Student: The target is an acyl-CoA dehydrogenase/oxidase C-terminal domain-containing protein from Pseudomonadota.

Target sequence: MMSRLVPSICLGEEGRGLKLALETLGRIRLAQVCARAVGKATRVQKLSIDYASQRSQFNQTLDQFQLIQQMLADSAMEINAARLTVLQTAWEADQGQDVKARISMAKVQASEMLGRVVDRGVQILGGLGYCKDLPMERYYRDSRIYRIYDGTSEIHRTVIAKNLSHGNSSLYQIPLNS

Starting minibinder: FYRVIQFYIMAGDNEIIYKVADIALYLVLKREYIARVAGGDEEAEELIEEIEEEIEELEEEIEEMLRQ

Structure prediction before any mutation:
């Protein structure tokens, strides 16, 4: 699951190779960490929805209980937001924009979202969430790896904050000056 | 690159599809490095070689997975 190019690129060999490696790292991070996290969260959400519509307790399917409804809705909202951030970042990169800070935002958002979606999925599946026929344990471990892999969430928050301090308003507003 | 990102998102948790997506990503990167070499950036040649090796490994891994 880990990027095969990241270690050699991150070595930062002398001179100009470092700039190219850092540009490549950003795209690998968006694809192999952020976009994968969104895809995995989407899969967990589908499993949670399918289970909640079929499993009954107290003569109702699980998706009729307000706590379950809240968890499914929260996951749907967070997945949607992370997906849009990742796609926006990819579109901006294709437009030639500098997306380093937005990739850090996408990484924190997608990796932390995956953890929350998986936690909710484990809750919804209850005891069956640990059934060997359902891959929830693997998703749980993957979600923790994604938060640590390729820089911690705290490191990326520092990158975002430095960009805000340097006047990068595109992280929180639509450019008004053309 | 946007379409490669869409492909990753749509792959869900399928390992073979992730490896295909990795190849698509590396082909996008390889194309960019080739353009840089043509522009005089000789350091990008080493990255092209690394990318080609990674693609070959991915192709072998996919073939092995399909053989099962």
């Amino acid at each position: 699951m880990m990027s095969r190019l990241v270690p050699s690129i991150c070595l930062g060999e002398e001179g100009r190779g470092l700039k190219l490696a850092l540009e490549t790292l950003g795209r690998i991070r968006l694809a192999q960490v952020c976009a994968r996290a969104v895809g995995k969260a989407t899969r967990v959400q589908k499993l949670s929805i399918d289970y909640a519509s079929q499993r009954s307790q107290f003569n109702q399917t699980l998706d009729q209980f307000q706590l379950i409804q809240q968890m499914l809705a929260d996951s749907a909202m967070e997945i949607n937001a992370a997906r849009l951030t990742v796609l926006q970042t990819a579109w901006e990169a294709d437009q030639g924009q500098d997306v380093k800070a937005r990739i850090s935002m996408a990484k924190v958002q997608a990796s932390e979202m995956l953890g929350r979606v998986v936690d909710r999925g484990v809750q919804i599946l209850g005891g069956l969430g640990y059934c060997k026929d359902l891959p929830m344990e693997r998703y749980y471990r993957d979600s923790r790896i994604y938060r640590i892999y390729d820089g911690t969430s705290e490191i990326h928050r520092t990158v975002i904050a430095k960009n805000l301090s340097h006047g990068n308003s595109s992280l929180y507003q639509i450019p008004l000056n053309s | 690159f946007y379409r490669v990102i869409q492909f990753y998102i749509m792959a869900g948790d399928n390992e073979i599809i992730y490896k295909v997506a990795d190849i698509a990503l590396y082909l996008v990167l390889k194309r960019e490095y080739i353009a840089r070499v043509a522009g005089g950036d000789e350091e990008a040649e080493e990255l092209i070689e690394e990318i080609e090796e990674e693609i070959e490994e991915l192709e072998e891994e996919i073939e092995e997975m399909l053989r099962q």

Tutor: All the structures and binding effects we discuss are predicted rather than measured.

Student: What happens when the binder takes Tyr2 to Met, Glu15 to Phe, Asp22 to Ser and Glu50 to Lys?

Tutor: That mutant is predicted to be deleterious. Met2 keeps the tyrosine's contacts, and Phe15 only grazes the target. Ser22, short and uncharged, loses the salt bridge to target Arg36 and the hydrogen bond to Gln32, while Lys50 loses one to target Ser8. Those polar losses are the likeliest cause. The starting sequence remains the working design.

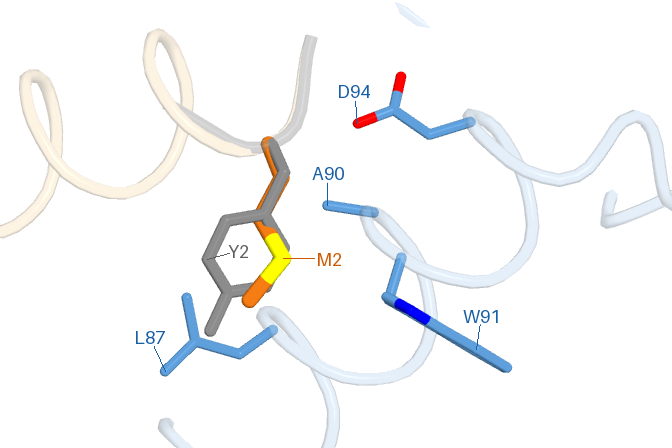
Binder Tyr2 to Met, old side chain gray and new orange, with target Leu87, Ala90, Trp91 and Asp94 in blue. Only one of the repeated predictions is pictured each time, with dashes for its possible hydrogen bonds; some don't hold up in repeat predictions, and the text doesn't count them.

Student: What about Tyr2 to Asn, Gly12 to Tyr, Leu29 to Tyr and Glu43 to Asp?

Tutor: A large predicted loss, with no reliable placement of the binder. Tyr2 lay against target Leu87, Ala90 and Trp91, a nonpolar patch that small, polar asparagine would cover poorly. A ring replacing Gly12 might also crowd target Gly39 and Lys40.

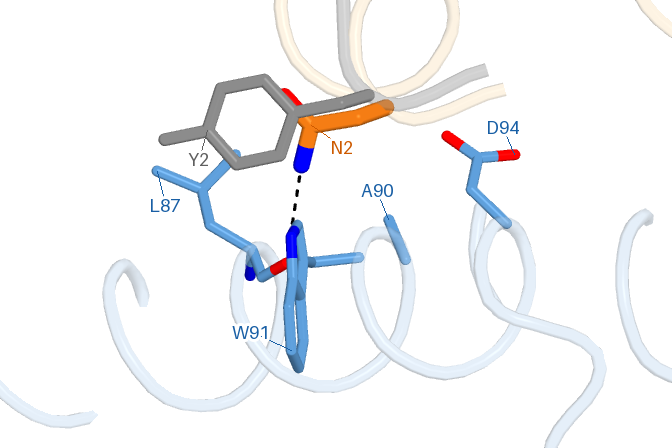
Binder Tyr2 to Asn beside target Leu87, Ala90, Trp91 and Asp94.

Student: And Ile5 to Val, Tyr8 to Gln, Glu43 to Gln and Leu58 to Tyr?

Tutor: The modelled interface deteriorates. The shorter Val5 no longer reaches target Leu30 or Ala35. Gln8 hydrogen-bonds to target Arg36 but covers less of that helix, and Gln43 lets go of target Arg16. Tyr58 now leans on target Arg4, apparently too little compensation.

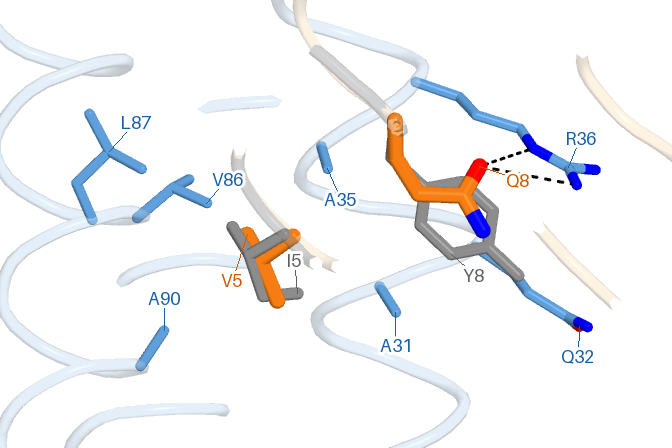
Binder Ile5 to Val and Tyr8 to Gln near target Ala31, Ala35, Arg36 and Ala90.

Student: How do Tyr18 to Asp, Tyr33 to Asp and Glu61 to Ala fare?

Tutor: They are predicted to be damaging. Asp18 forms salt bridges with target Arg36, Lys40 and Arg138, but sits near the like-charged Asp142, and the binder shifts. Asp33 abandons target Leu20 and Thr24, and Ala61 cannot pair with target Arg4. New salt bridges alone do not guarantee a gain.

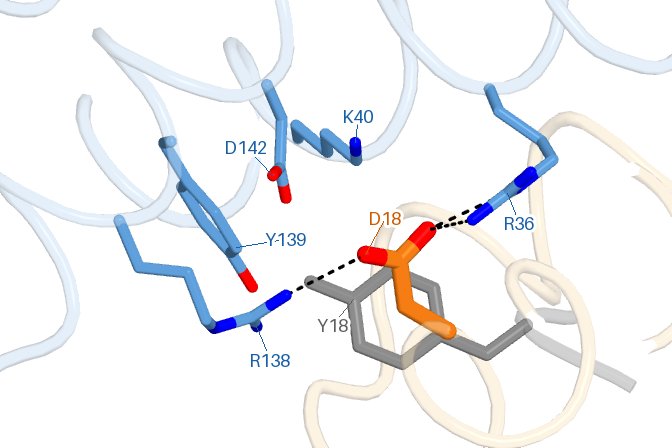
Binder Tyr18 to Asp near target Arg36, Lys40, Arg138 and Asp142, with the old binder overlaid on the new pose.

Student: Suppose we take Val28 to Tyr and Tyr33 to Asn?

Tutor: The pair is predicted to be neutral. Tyr28 rests against target Arg27 and hydrogen-bonds to it, while binder Glu32 loses its salt bridge there. Asn33 gives up the ring's hold on target Leu20 and Thr24. Gains and losses may cancel, and neither mutation is adopted here.

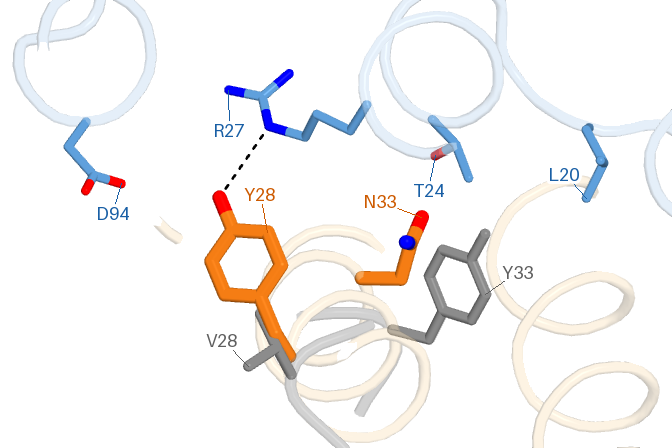
Binder Tyr33 to Asn and Val28 to Tyr with target Leu20, Thr24, Arg27 and Asp94.

Student: What comes of Tyr18 to Gln, Leu47 to Ile and Glu54 to Arg?

Tutor: The modelled interface improves, and this becomes the working design. Gln18 keeps contact with target Arg36 but leaves Lys40. Ile47 meets target Leu20 as leucine did, one hydrophobic shape replacing another. Arg54 actually gives up a salt bridge with target Arg4, so the contacts do not explain the gain.

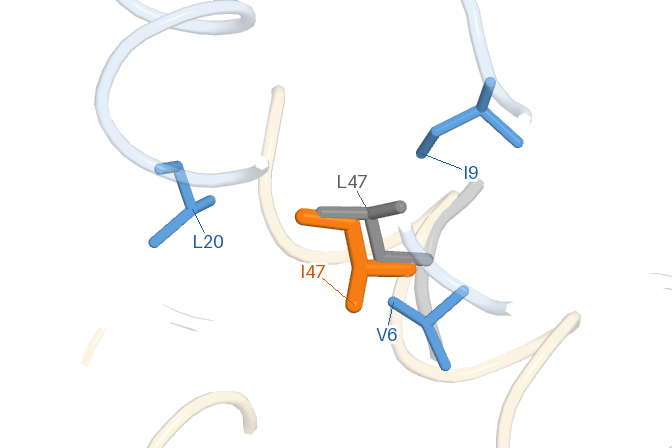
Binder Leu47 to Ile near target Val6, Ile9 and Leu20.

Student: From there, what about Tyr8 to Leu and Arg36 to Phe?

Tutor: They are predicted to be severely damaging, and no trustworthy complex emerges. Binder Arg36 lay along target Leu20 and paired with Glu23, a charge match phenylalanine cannot make. Leucine also replaces the ring that covered target Ala31, Gln32 and Ala35. Either mutation could be responsible.

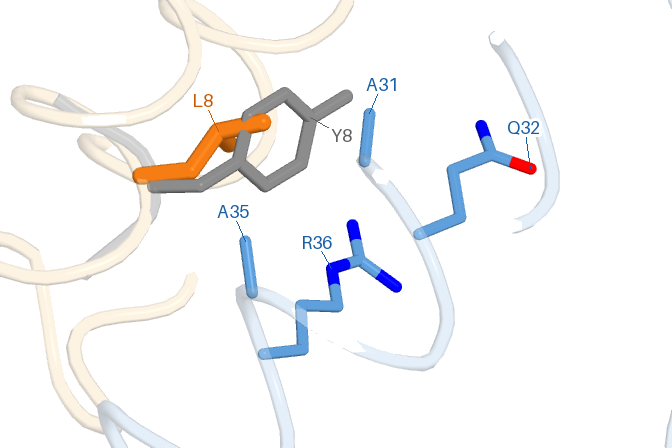
Binder Tyr8 to Leu beside target Ala31, Gln32, Ala35 and Arg36.

Student: And Tyr8 to Leu with Leu25 to Ala and Arg54 to Ala?

Tutor: Again a large predicted loss, leaving the binder's position uncertain. Leu25 nestled against target Ile28, Ala31 and Gln32, where alanine would probably leave a gap; Arg54 made only glancing contact. Leu8 is shared with the previous mutant, which makes it suspect without isolating it.

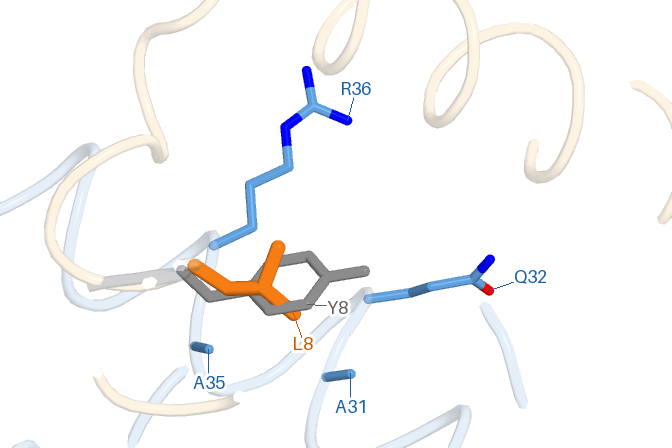
Binder Tyr8 to Leu with target Ala31, Gln32, Ala35 and Arg36.

Student: What do Asp22 to Gln, Glu32 to Lys, Tyr33 to Trp and Ala44 to Leu do?

Tutor: The modelled interface deteriorates sharply. Gln22 loses the bonds to target Gln32 and Arg36, as serine did. Lys32 puts a positive charge beside target Arg27, replacing attraction with likely repulsion. Trp33 spreads onto target Ala21 and Leu44 only brushes Leu20, which seemingly cannot offset that.

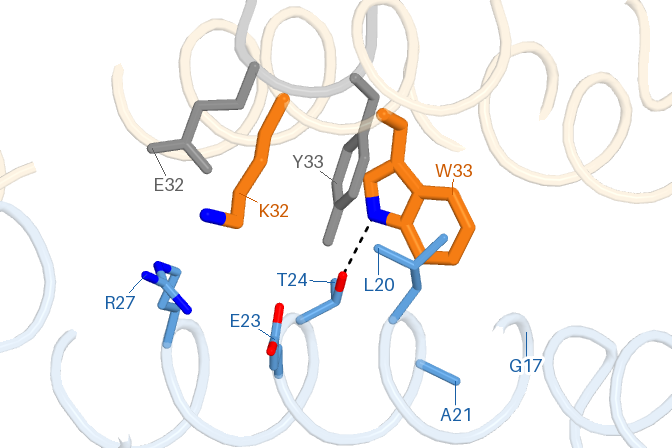
Binder Tyr33 to Trp and Glu32 to Lys near target Leu20, Ala21, Thr24 and Arg27.

Student: How about Tyr8 to Glu, Ile16 to Leu, Val28 to Tyr and Tyr33 to Asn?

Tutor: This mutant is predicted to be advantageous, and all its mutations enter the working design. Glu8 still touches target Ala31 and adds a salt bridge to Arg36, which neither glutamine nor leucine could offer. Leu16 makes no lasting target contact, and Tyr28 and Asn33 make only faint ones. Since that pair was neutral earlier, Glu8 is the plausible source, though it is not isolated.

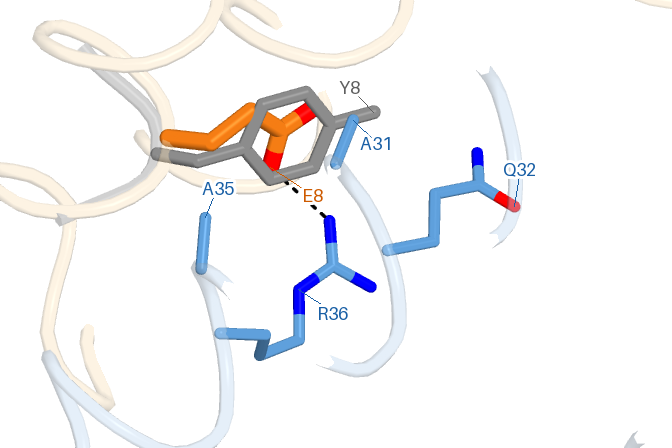
Binder Tyr8 to Glu beside target Ala31, Gln32, Ala35 and Arg36.

Student: What follows from Gln18 to Tyr, Glu32 to Gln, Arg36 to Lys and Glu50 to Lys?

Tutor: A large predicted loss, without a dependable binding arrangement. Tyr18 merely restores the starting residue. Gln32 removes the charge facing target Arg27, Lys50 replaces the partner of target Ser8, and Lys36 stays positive but may fit target Leu20 and Glu23 less well. Their shares cannot be separated.

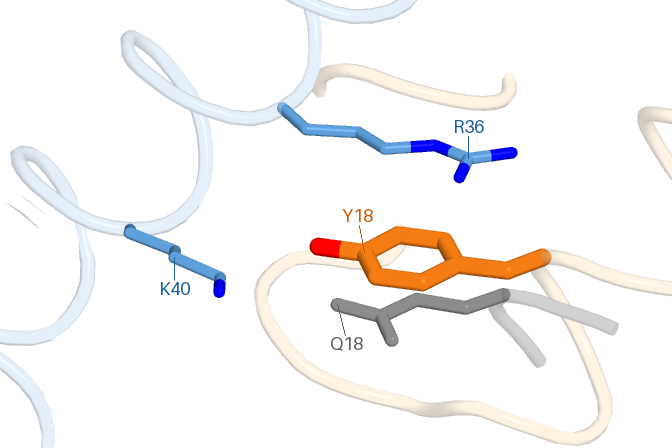
Binder Gln18 to Tyr near target Arg36 and Lys40.

Student: And Ile23 to Leu with Asp41 to Glu?

Tutor: These are predicted to be beneficial, and both join the working design. Position 23 has no steady target contact either way. The longer Glu41 trades a salt bridge with target Arg16 for contact with Leu20, whose backbone also gains a hydrogen bond from binder Arg36. A closer fit around that leucine may outweigh the losses, which include binder Tyr26's hydrogen bond to target Gln32.

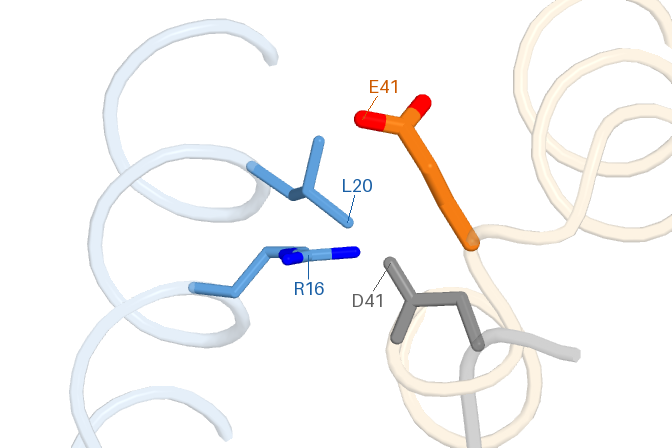
Binder Asp41 to Glu with target Arg16 and Leu20.

Student: What about Ile5 to Tyr, Tyr28 to Glu, Ala44 to Tyr and Arg54 to Ala?

Tutor: The mutant is predicted to be strongly deleterious. Tyr5 keeps isoleucine's contacts and hydrogen-bonds to the backbone of target Arg27, but binder Phe1 loses target Leu30, Ala90 and Ala93. The bulkier ring probably displaces its neighbour. Tyr44 reaches target Leu20, Glu28 makes no lasting contact, and Ala54 drops the contacts arginine has by now made with target Met1 and Leu5.

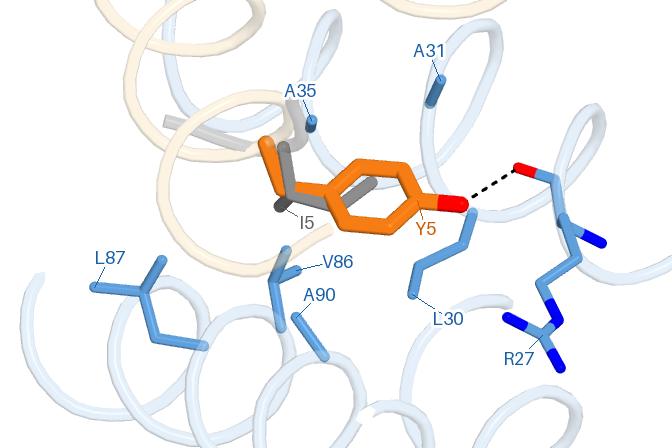
Binder Ile5 to Tyr among target Arg27, Leu30, Ala31 and Ala90.

Student: How do Tyr26 to Pro and Glu46 to Pro turn out?

Tutor: They bring a large predicted loss, and the binder finds no convincing placement. Tyr26 rested on target Ile28, while Glu46 sat near the like-charged target Glu13. Both lie in helices, where proline cannot donate a backbone hydrogen bond, so distortion probably outweighs any relief of repulsion.

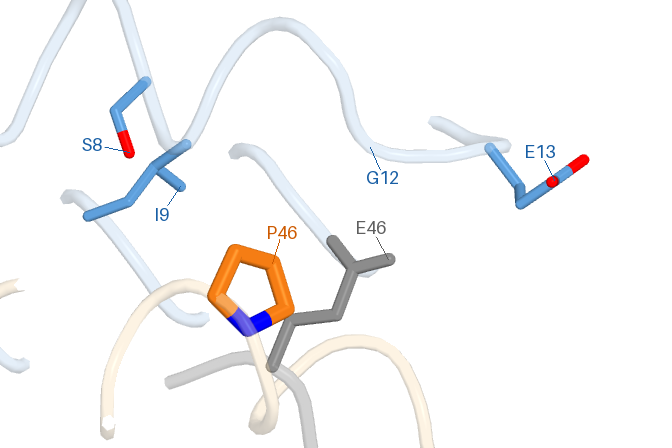
Binder Glu46 to Pro near target Ser8, Ile9, Gly12 and Glu13.

Student: And Phe1 to Asp, Ile5 to Phe, Glu8 to Phe and Arg54 to Trp?

Tutor: These are predicted to be severely damaging, with no credible complex. Asp1 would put a charge where a ring covered target Leu30, Ala90 and Ala93, close to acidic Asp94. Phe5 may crowd that patch, Phe8 cannot form the salt bridge to target Arg36, and Trp54 replaces the side chain beside target Met1 and Leu5.

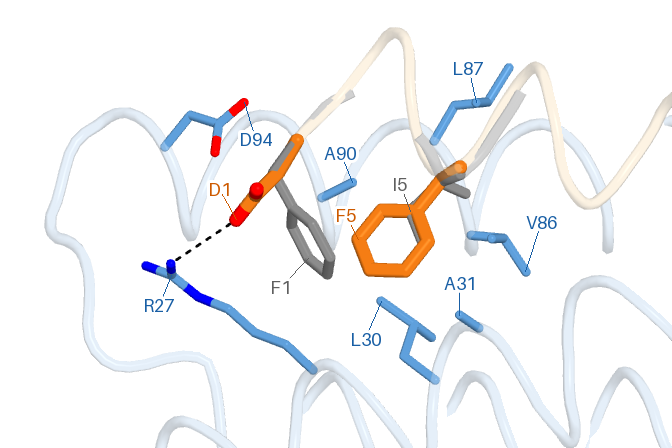
Binder Ile5 to Phe and Phe1 to Asp near target Leu30, Ala31, Ala90 and Asp94.

Student: Which design is best overall?

Tutor: The working design, a large predicted gain over the start, with a confidently modelled interface. It carries Glu8, Leu16, Gln18, Leu23, Tyr28, Asn33, Glu41, Ile47 and Arg54.

Final sequence: FYRVIQFEIMAGDNELIQKVADLALYLYLKRENIARVAGGEEEAEEIIEEIEERIEELEEEIEEMLRQ

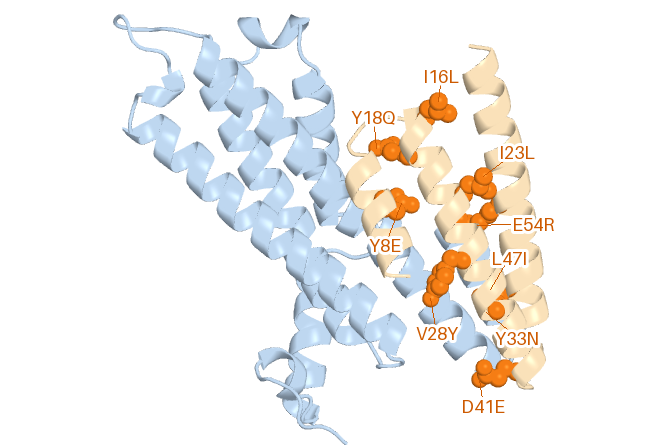
The whole final complex, target pale blue and binder pale orange, with side chains that differ from the start as orange spheres.

Student: So what does this target want from a binder?

Tutor: Mutations came in groups, so individual roles are inferred, but the predictions favor well-fitted hydrophobic contacts bordered by matching charges. Binder Phe1, Tyr2, Ile5 and Ile9 cover the patch around target Leu30, Ala31, Leu87 and Ala90. Binder Leu25, Tyr26 and Leu29 follow the target helix from Thr24 to Gln32, and Ile47 meets target Leu20.

For charge, they favor acidic side chains at binder positions 8 and 22 facing target Arg36, Asp13 facing target Arg138, and arginine at binder position 36 facing target Glu23. They disfavor shrinking Ile5 or giving it a ring, small polar residues at binder positions 1 and 2, removing Asp22's charge, placing lysine beside target Arg27, and putting proline inside the binder's helices.